Interviewer: An aspartate on a helix offers the starting binder its salt bridge at this site. The target is a BAH domain-containing protein from Phaseoleae, and the binder is a nanobody, numbered sequentially along its chain.

Target: MKNVPFVVGDHVTMRPPDTNKPPYVARVEKIEPCRKNDVKVHVRWYYRPEDSIGGRRRFHGVKELFLSDHYDVQSAHAIEGKCVVHSFKNYTKLQDVAAEDYYYRFEYKAATGTFTPDRVVV

Starting nanobody: QVQLQESGGGLVQPGGSLRLSCAASGTTFSDYYMGWYRQAPGKERELVASIALRGMKYYAESVEGRFTISRDNVKNTLYLQMNSLKPEDTAMYYCRDIRTESWGQGTQVTVSS

The two are predicted to dock like this:
Amino acid sequence: MKNVPFVVGDHVTMRPPDTNKPPYVARVEKIEPCRKNDVKVHVRWYYRPEDSIGGRRRFHGVKELFLSDHYDVQSAHAIEGKCVVHSFKNYTKLQDVAAEDYYYRFEYKAATGTFTPDRVVV
Amino acid sequence: QVQLQESGGGLVQPGGSLRLSCAASGTTFSDYYMGWYRQAPGKERELVASIALRGMKYYAESVEGRFTISRDNVKNTLYLQMNSLKPEDTAMYYCRDIRTESWGQGTQVTVSS
Repeated sequence: MKNVPFVVGDHVTMRPPDTNKPPYVARVEKIEPCRKNDVKVHVRWYYRPEDSIGGRRRFHGVKELFLSDHYDVQSAHAIEGKCVVHSFKNYTKLQDVAAEDYYYRFEYKAATGTFTPDRVVV
Repeated sequence: QVQLQESGGGLVQPGGSLRLSCAASGTTFSDYYMGWYRQAPGKERELVASIALRGMKYYAESVEGRFTISRDNVKNTLYLQMNSLKPEDTAMYYCRDIRTESWGQGTQVTVSS
């Protein structure tokens, strides 16, 4: 079992239930104190467009994510690695896009499938 | 096209459990975004839980830790396992195919002391 060093504020990739699918992406919001090997992390999920209510549309980028209002508690063992989630502005400035580079443009309301700003979904 | 039929509701004591089922006909679930909603008398219909195409699950805060959404793509059936039921969970529960906006007819859950 591999330990991936991380701190609050890091972006991480996390093991999905179906390991044949791309990993989930999250921001680490809080790390609970560890008594043994049972470290819990509080995360804020970034949704891939295909995981959203509206689904992936032609105008969504391959590396595009949505910053959601969906918070969760996960085992640290589910963390596969670190990644970087850029603002769209900063992403367009990258000279080389690595496998661990992602970006977001919109915040996403998980309960309703709506975005901030409100008129973006087409 | 898609027909949704809920079942598994009933009367249960506080602290009890129920398992709701939603059978779909006409298509296979594997590409569907599905959810369970509920409506108590005099209230608006609210999302209880949803499961995305890749299996990412969302739960309303009021049911987190007590309810579990799942699906069986072989049986073409969506489930809601409801544990530690409270009187506040009393409502008509609906299955929904979120993308097509198809609804089932509902199944009543009543939690009474």

How do they meet?

Designer: Every structure and binding effect here is computed rather than measured. That aspartate, target Asp51, pairs with binder Arg54 in CDR2. In the same loop, Met56 lies against target Tyr24, Trp45 and Tyr47, and Tyr58 against target His70, Ala110 and Ala111. Binder Tyr33 in CDR1, with Ile98 and Arg99 in CDR3, meets the target loop carrying Ser52 and Ile53.

Interviewer: What is the expected effect of the binder substitution p.Leu53Val?

Designer: It is expected to enhance binding greatly, and the variant becomes the parent, the design that further trials build on. Either side chain at this CDR2 position only grazes target Glu50. Elsewhere, binder Arg99 gains a hydrogen bond to the Glu50 backbone, while binder Arg54 loses packing against target Asp51 but keeps the salt bridge. The benefit may therefore be indirect.

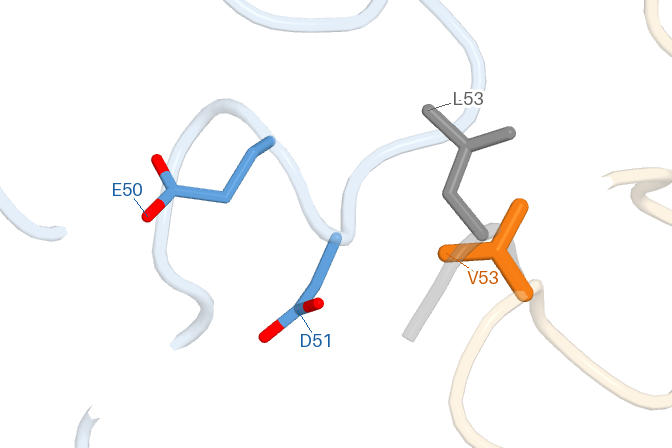
p.Leu53Val, with the old side chain gray, the new one orange, and target Glu50 and Asp51 blue. The close-ups each come from a single predicted structure, whose polar contacts are dashed; the description keeps to bonds found in a majority of the models.

Interviewer: Does p.Tyr33Ser make the binder less effective?

Designer: Yes, far less, by prediction. Tyrosine rests against target Ser52 and Ile53, whereas the serine variant has no reliable placement. Serine is probably too small to cover that loop.

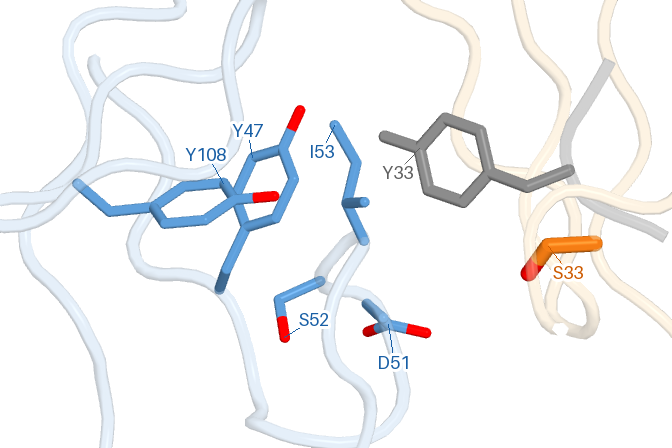
p.Tyr33Ser beside target Tyr47, Ser52 and Ile53.

Interviewer: What happens to binding with p.Tyr58Ser?

Designer: Predicted binding drops sharply. The ring lies against target His70, Ala110 and Ala111, and with serine no dependable complex emerges. A small polar group presumably leaves this patch uncovered.

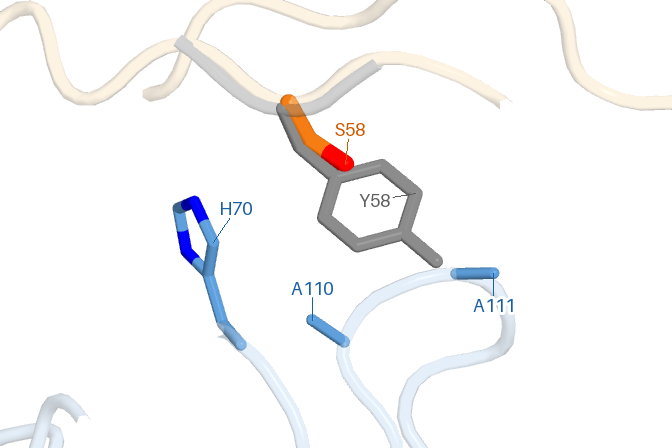
p.Tyr58Ser laid onto the parent's pose, with target His70, Ala110 and Ala111.

Interviewer: By your best estimate, does p.Met56Glu strengthen, weaken or preserve binding?

Designer: It weakens it greatly, by this estimate. In the parent, methionine nestles among target Tyr24, Trp45, Tyr47 and His70. The variant's placement is uncertain, plausibly because burying a charge among aromatic rings is costly.

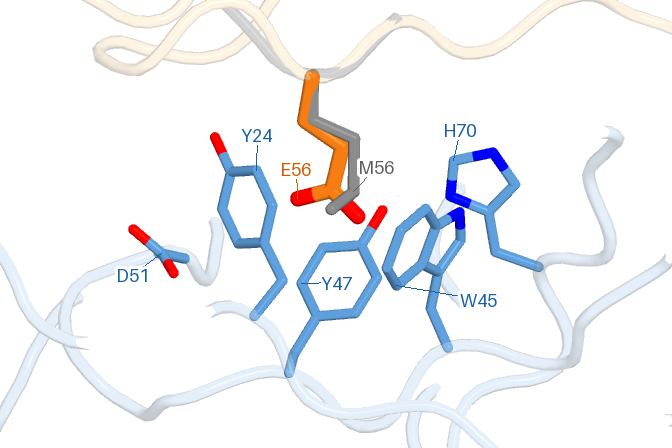
p.Met56Glu laid onto the parent's pose, with target Tyr24, Trp45, Tyr47 and His70.

Interviewer: What should we expect from p.Tyr58Trp?

Designer: It is expected to diminish binding. Tryptophan keeps tyrosine's partners, and binder Tyr33 even gains a hydrogen bond to the backbone of target Asp51. The contacts don't explain the decline, though the larger ring may fit less comfortably.

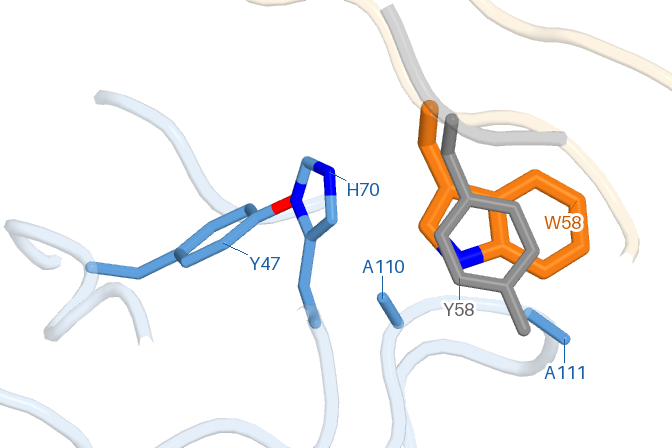
p.Tyr58Trp near target Tyr47, His70, Ala110 and Ala111.

Interviewer: Does p.Tyr58His render the binder less effective?

Designer: Yes, much less, as modelled. Histidine still reaches target His70, Ala110 and Ala111, so no lost contact accounts for it. Taken with serine, it suggests that this patch disfavors more polar side chains.

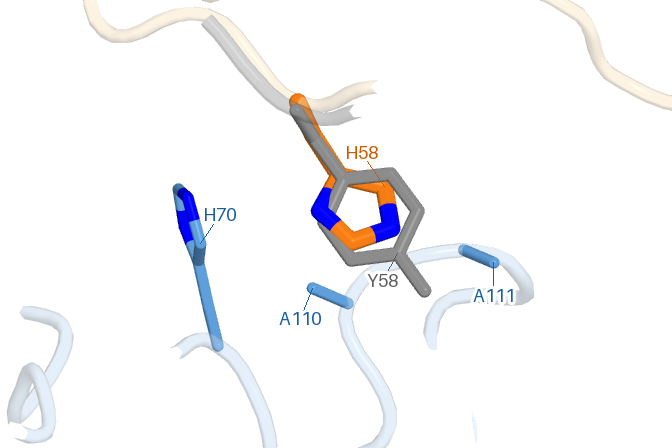
p.Tyr58His with target His70, Ala110 and Ala111.

Interviewer: How does binding respond to p.Tyr58Ile?

Designer: It is predicted to go down. Isoleucine keeps target His70 and Ala110 but loses Ala111. Being hydrophobic is apparently not enough without a suitable shape.

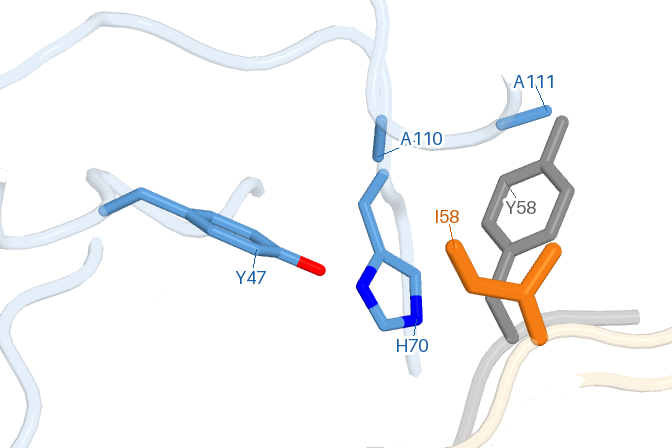
p.Tyr58Ile beside target His70, Ala110 and Ala111.

Interviewer: Would you estimate that p.Ile98Ala strengthens, weakens or preserves binding?

Designer: Weakens, by this estimate. Isoleucine presses against target Ile53, which alanine hardly reaches. Binder Tyr33 also loses target Ser52, and binder Arg99 loses its hydrogen bonds to the backbones of target Glu50 and Ser52. Isoleucine's bulk may help seat its neighbors.

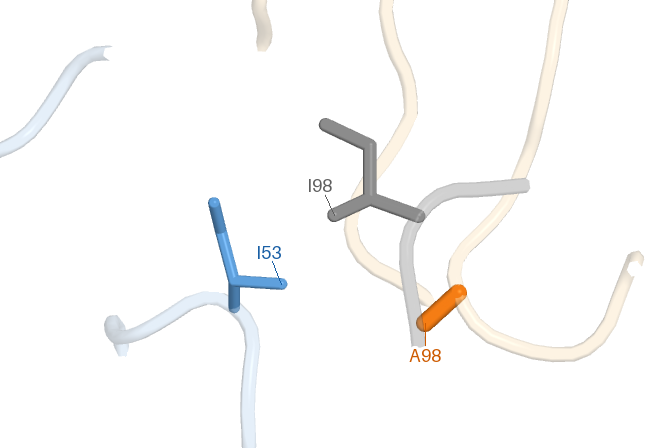
p.Ile98Ala with target Ile53, the parent laid onto the new pose.

Interviewer: What is the expected effect of p.Arg54Glu?

Designer: Binding is expected to diminish severely. Besides pairing with target Asp51, arginine lies against target Lys21 and Tyr24 and hydrogen-bonds to the Pro22 backbone. The glutamate variant cannot be placed with confidence. Although it removes a positive charge near target Arg48, repulsion from Asp51 probably matters more.

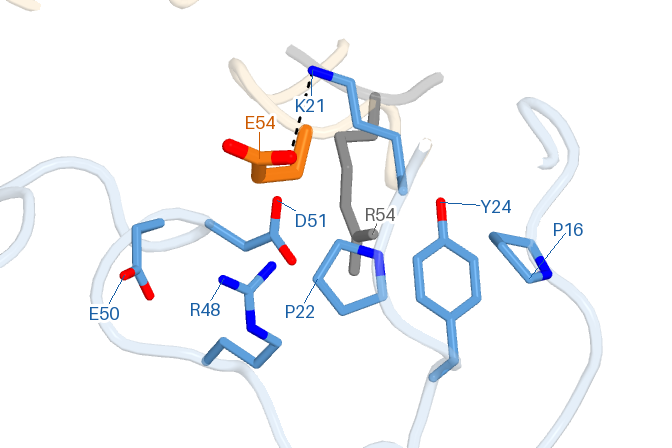
p.Arg54Glu among target Lys21, Pro22, Tyr24, Arg48 and Asp51.

Interviewer: Is the binder less effective with p.Tyr33Leu?

Designer: Yes, far less, in the prediction. Tyrosine's packing against target Ser52 and Ile53 gives way to an uncertain complex. An aliphatic side chain seemingly cannot replace the long, flat phenol.

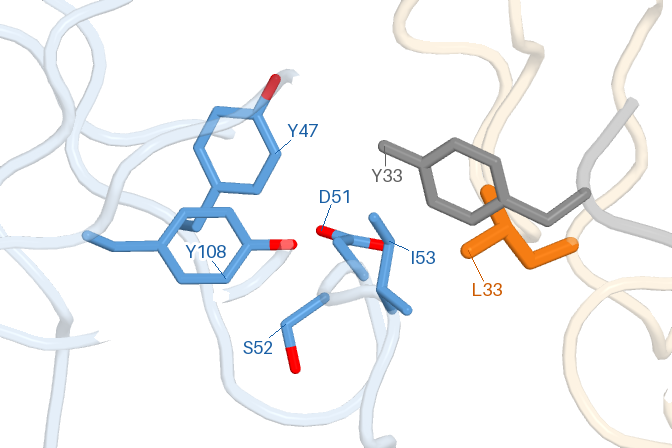
p.Tyr33Leu near target Ser52, Ile53 and Tyr108.

Interviewer: What happens in the p.Tyr58Leu variant?

Designer: Predicted binding goes up, and leucine joins Val53 in the parent. It touches target His70, Ala110 and Ala111 just as tyrosine does, so the contacts alone don't explain the gain. My inference is that leucine is less polar than serine, histidine or tyrosine, more compact than tryptophan, and shaped to reach Ala111 where isoleucine does not.

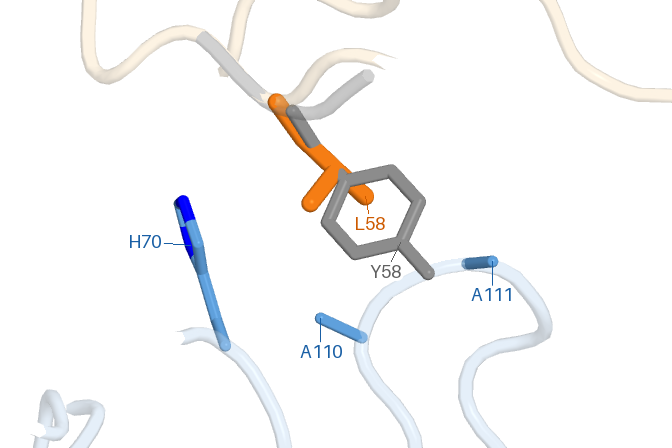
p.Tyr58Leu alongside target His70, Ala110 and Ala111.

Interviewer: On this parent, does p.Tyr33Ser strengthen, weaken or preserve binding?

Designer: It again weakens it greatly, by this estimate. Without the ring against target Ser52 and Ile53, no trustworthy arrangement appears. Binder Leu58 does not compensate.

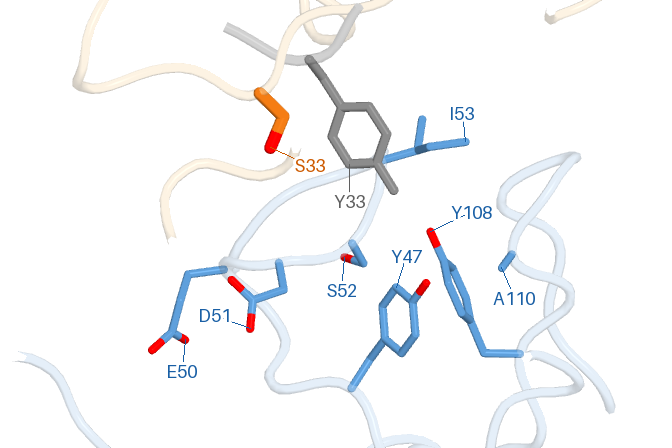
p.Tyr33Ser with target Glu50, Ser52, Ile53 and Tyr108.

Interviewer: What effect is expected of p.Ala52Gly?

Designer: It is expected to enhance binding, and it is carried forward. This CDR2 alanine only brushes target Asp51, and glycine makes no consistent target contact. Removing the methyl group might let the loop settle better, but the contacts leave the cause open.

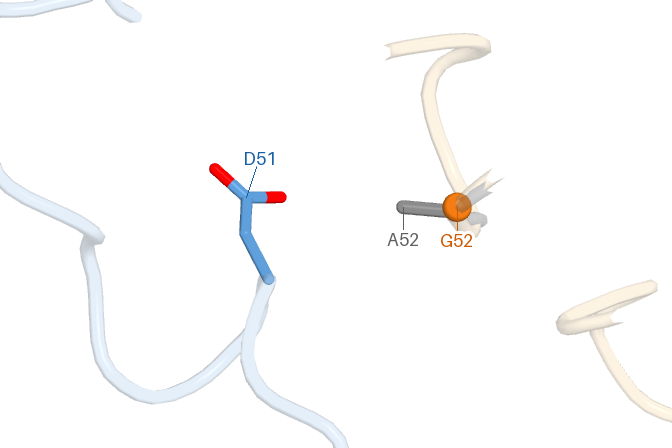
p.Ala52Gly beside target Asp51.

Interviewer: Does p.Tyr33Val leave the binder less effective?

Designer: Yes, far less, as computed. Valine keeps target Ile53 but loses Ser52, and binder Arg99 loses its hydrogen bonds to the backbones of target Glu50 and Ser52. With serine and leucine also faring badly, tyrosine's reach and shape appear important.

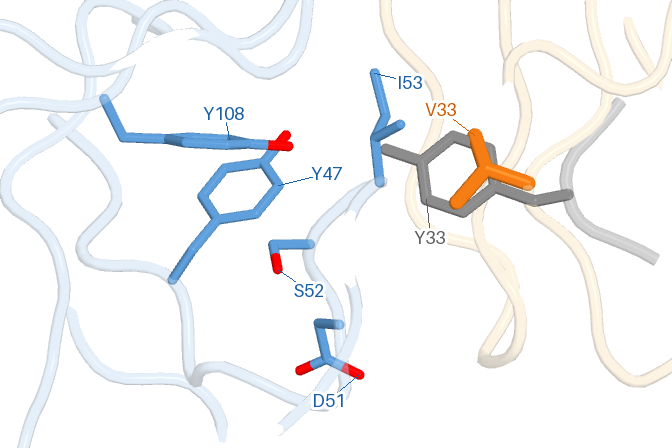
p.Tyr33Val near target Asp51, Ser52 and Ile53.

Interviewer: Where does binding go with p.Arg54Asn?

Designer: It is predicted to fall. Asparagine keeps the packing and main-chain hydrogen bond with target Tyr24, and it touches and hydrogen-bonds to target Asp51. However, the salt bridge and the bond to the target's Pro22 backbone disappear. A neutral donor seems only a partial replacement.

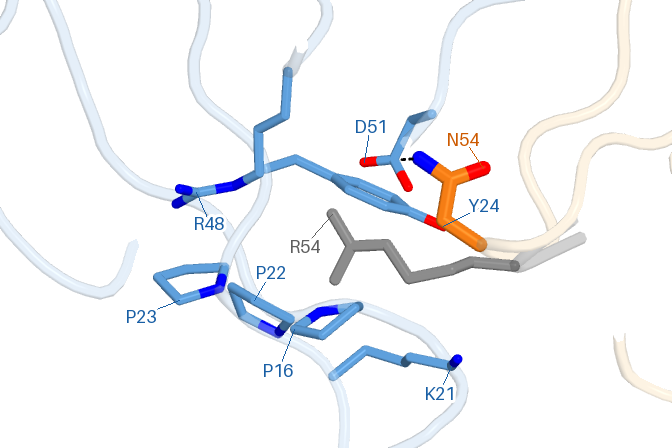
p.Arg54Asn among target Pro22, Tyr24, Arg48 and Asp51.

Interviewer: What is your estimate for p.Arg99Leu: stronger, weaker or unchanged?

Designer: Much weaker, by this estimate. Arginine hydrogen-bonds to the backbones of target Glu50, Ser52 and Ile53, whereas leucine merely skims Ile53. Its side chain has no donors for backbone carbonyls, which probably explains the loss.

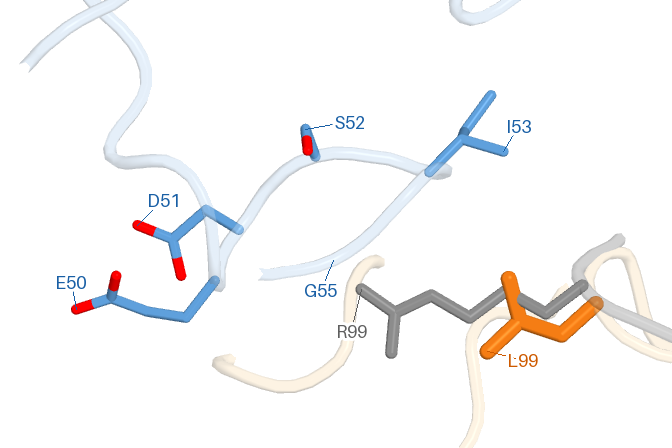
p.Arg99Leu with target Glu50, Ser52 and Ile53.

Interviewer: Which design comes out best overall?

Designer: The one carrying p.Ala52Gly/p.Leu53Val/p.Tyr58Leu. It is predicted to bind far better than the start, with a confidently modelled interface.

Its sequence: QVQLQESGGGLVQPGGSLRLSCAASGTTFSDYYMGWYRQAPGKERELVASIGVRGMKLYAESVEGRFTISRDNVKNTLYLQMNSLKPEDTAMYYCRDIRTESWGQGTQVTVSS

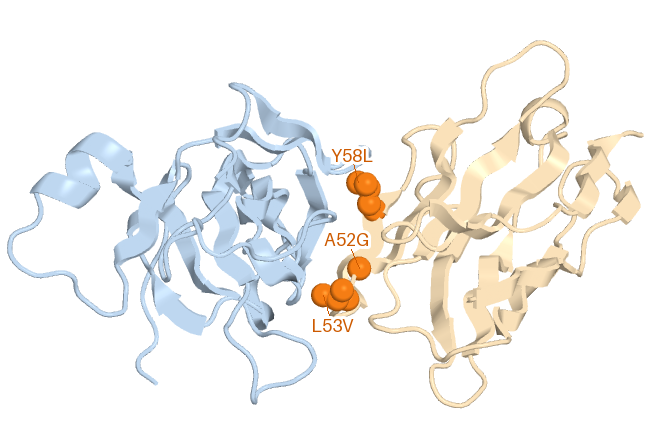
The whole final complex, with the target pale blue, the binder pale orange and side chains that differ from the start as orange spheres.

Interviewer: What does this target want from a binder?

Designer: The predictions favor two binder arginines: Arg54 to pair with target Asp51, and Arg99 to hydrogen-bond to the nearby target backbone. They favor binder Tyr33 and Ile98 around target Ile53, and the uncharged, flexible Met56 among the target's aromatic rings. At binder position 58, leucine does best of those tried against target His70, Ala110 and Ala111. The smaller Gly52 and Val53 are preferred in CDR2, despite little direct contact.

They argue against acidic residues at binder positions 54 and 56, trading Tyr33 for a small or aliphatic residue, trimming Ile98, or giving up either arginine. At position 58, they disfavor side chains that are more polar, oversized or branched next to the backbone.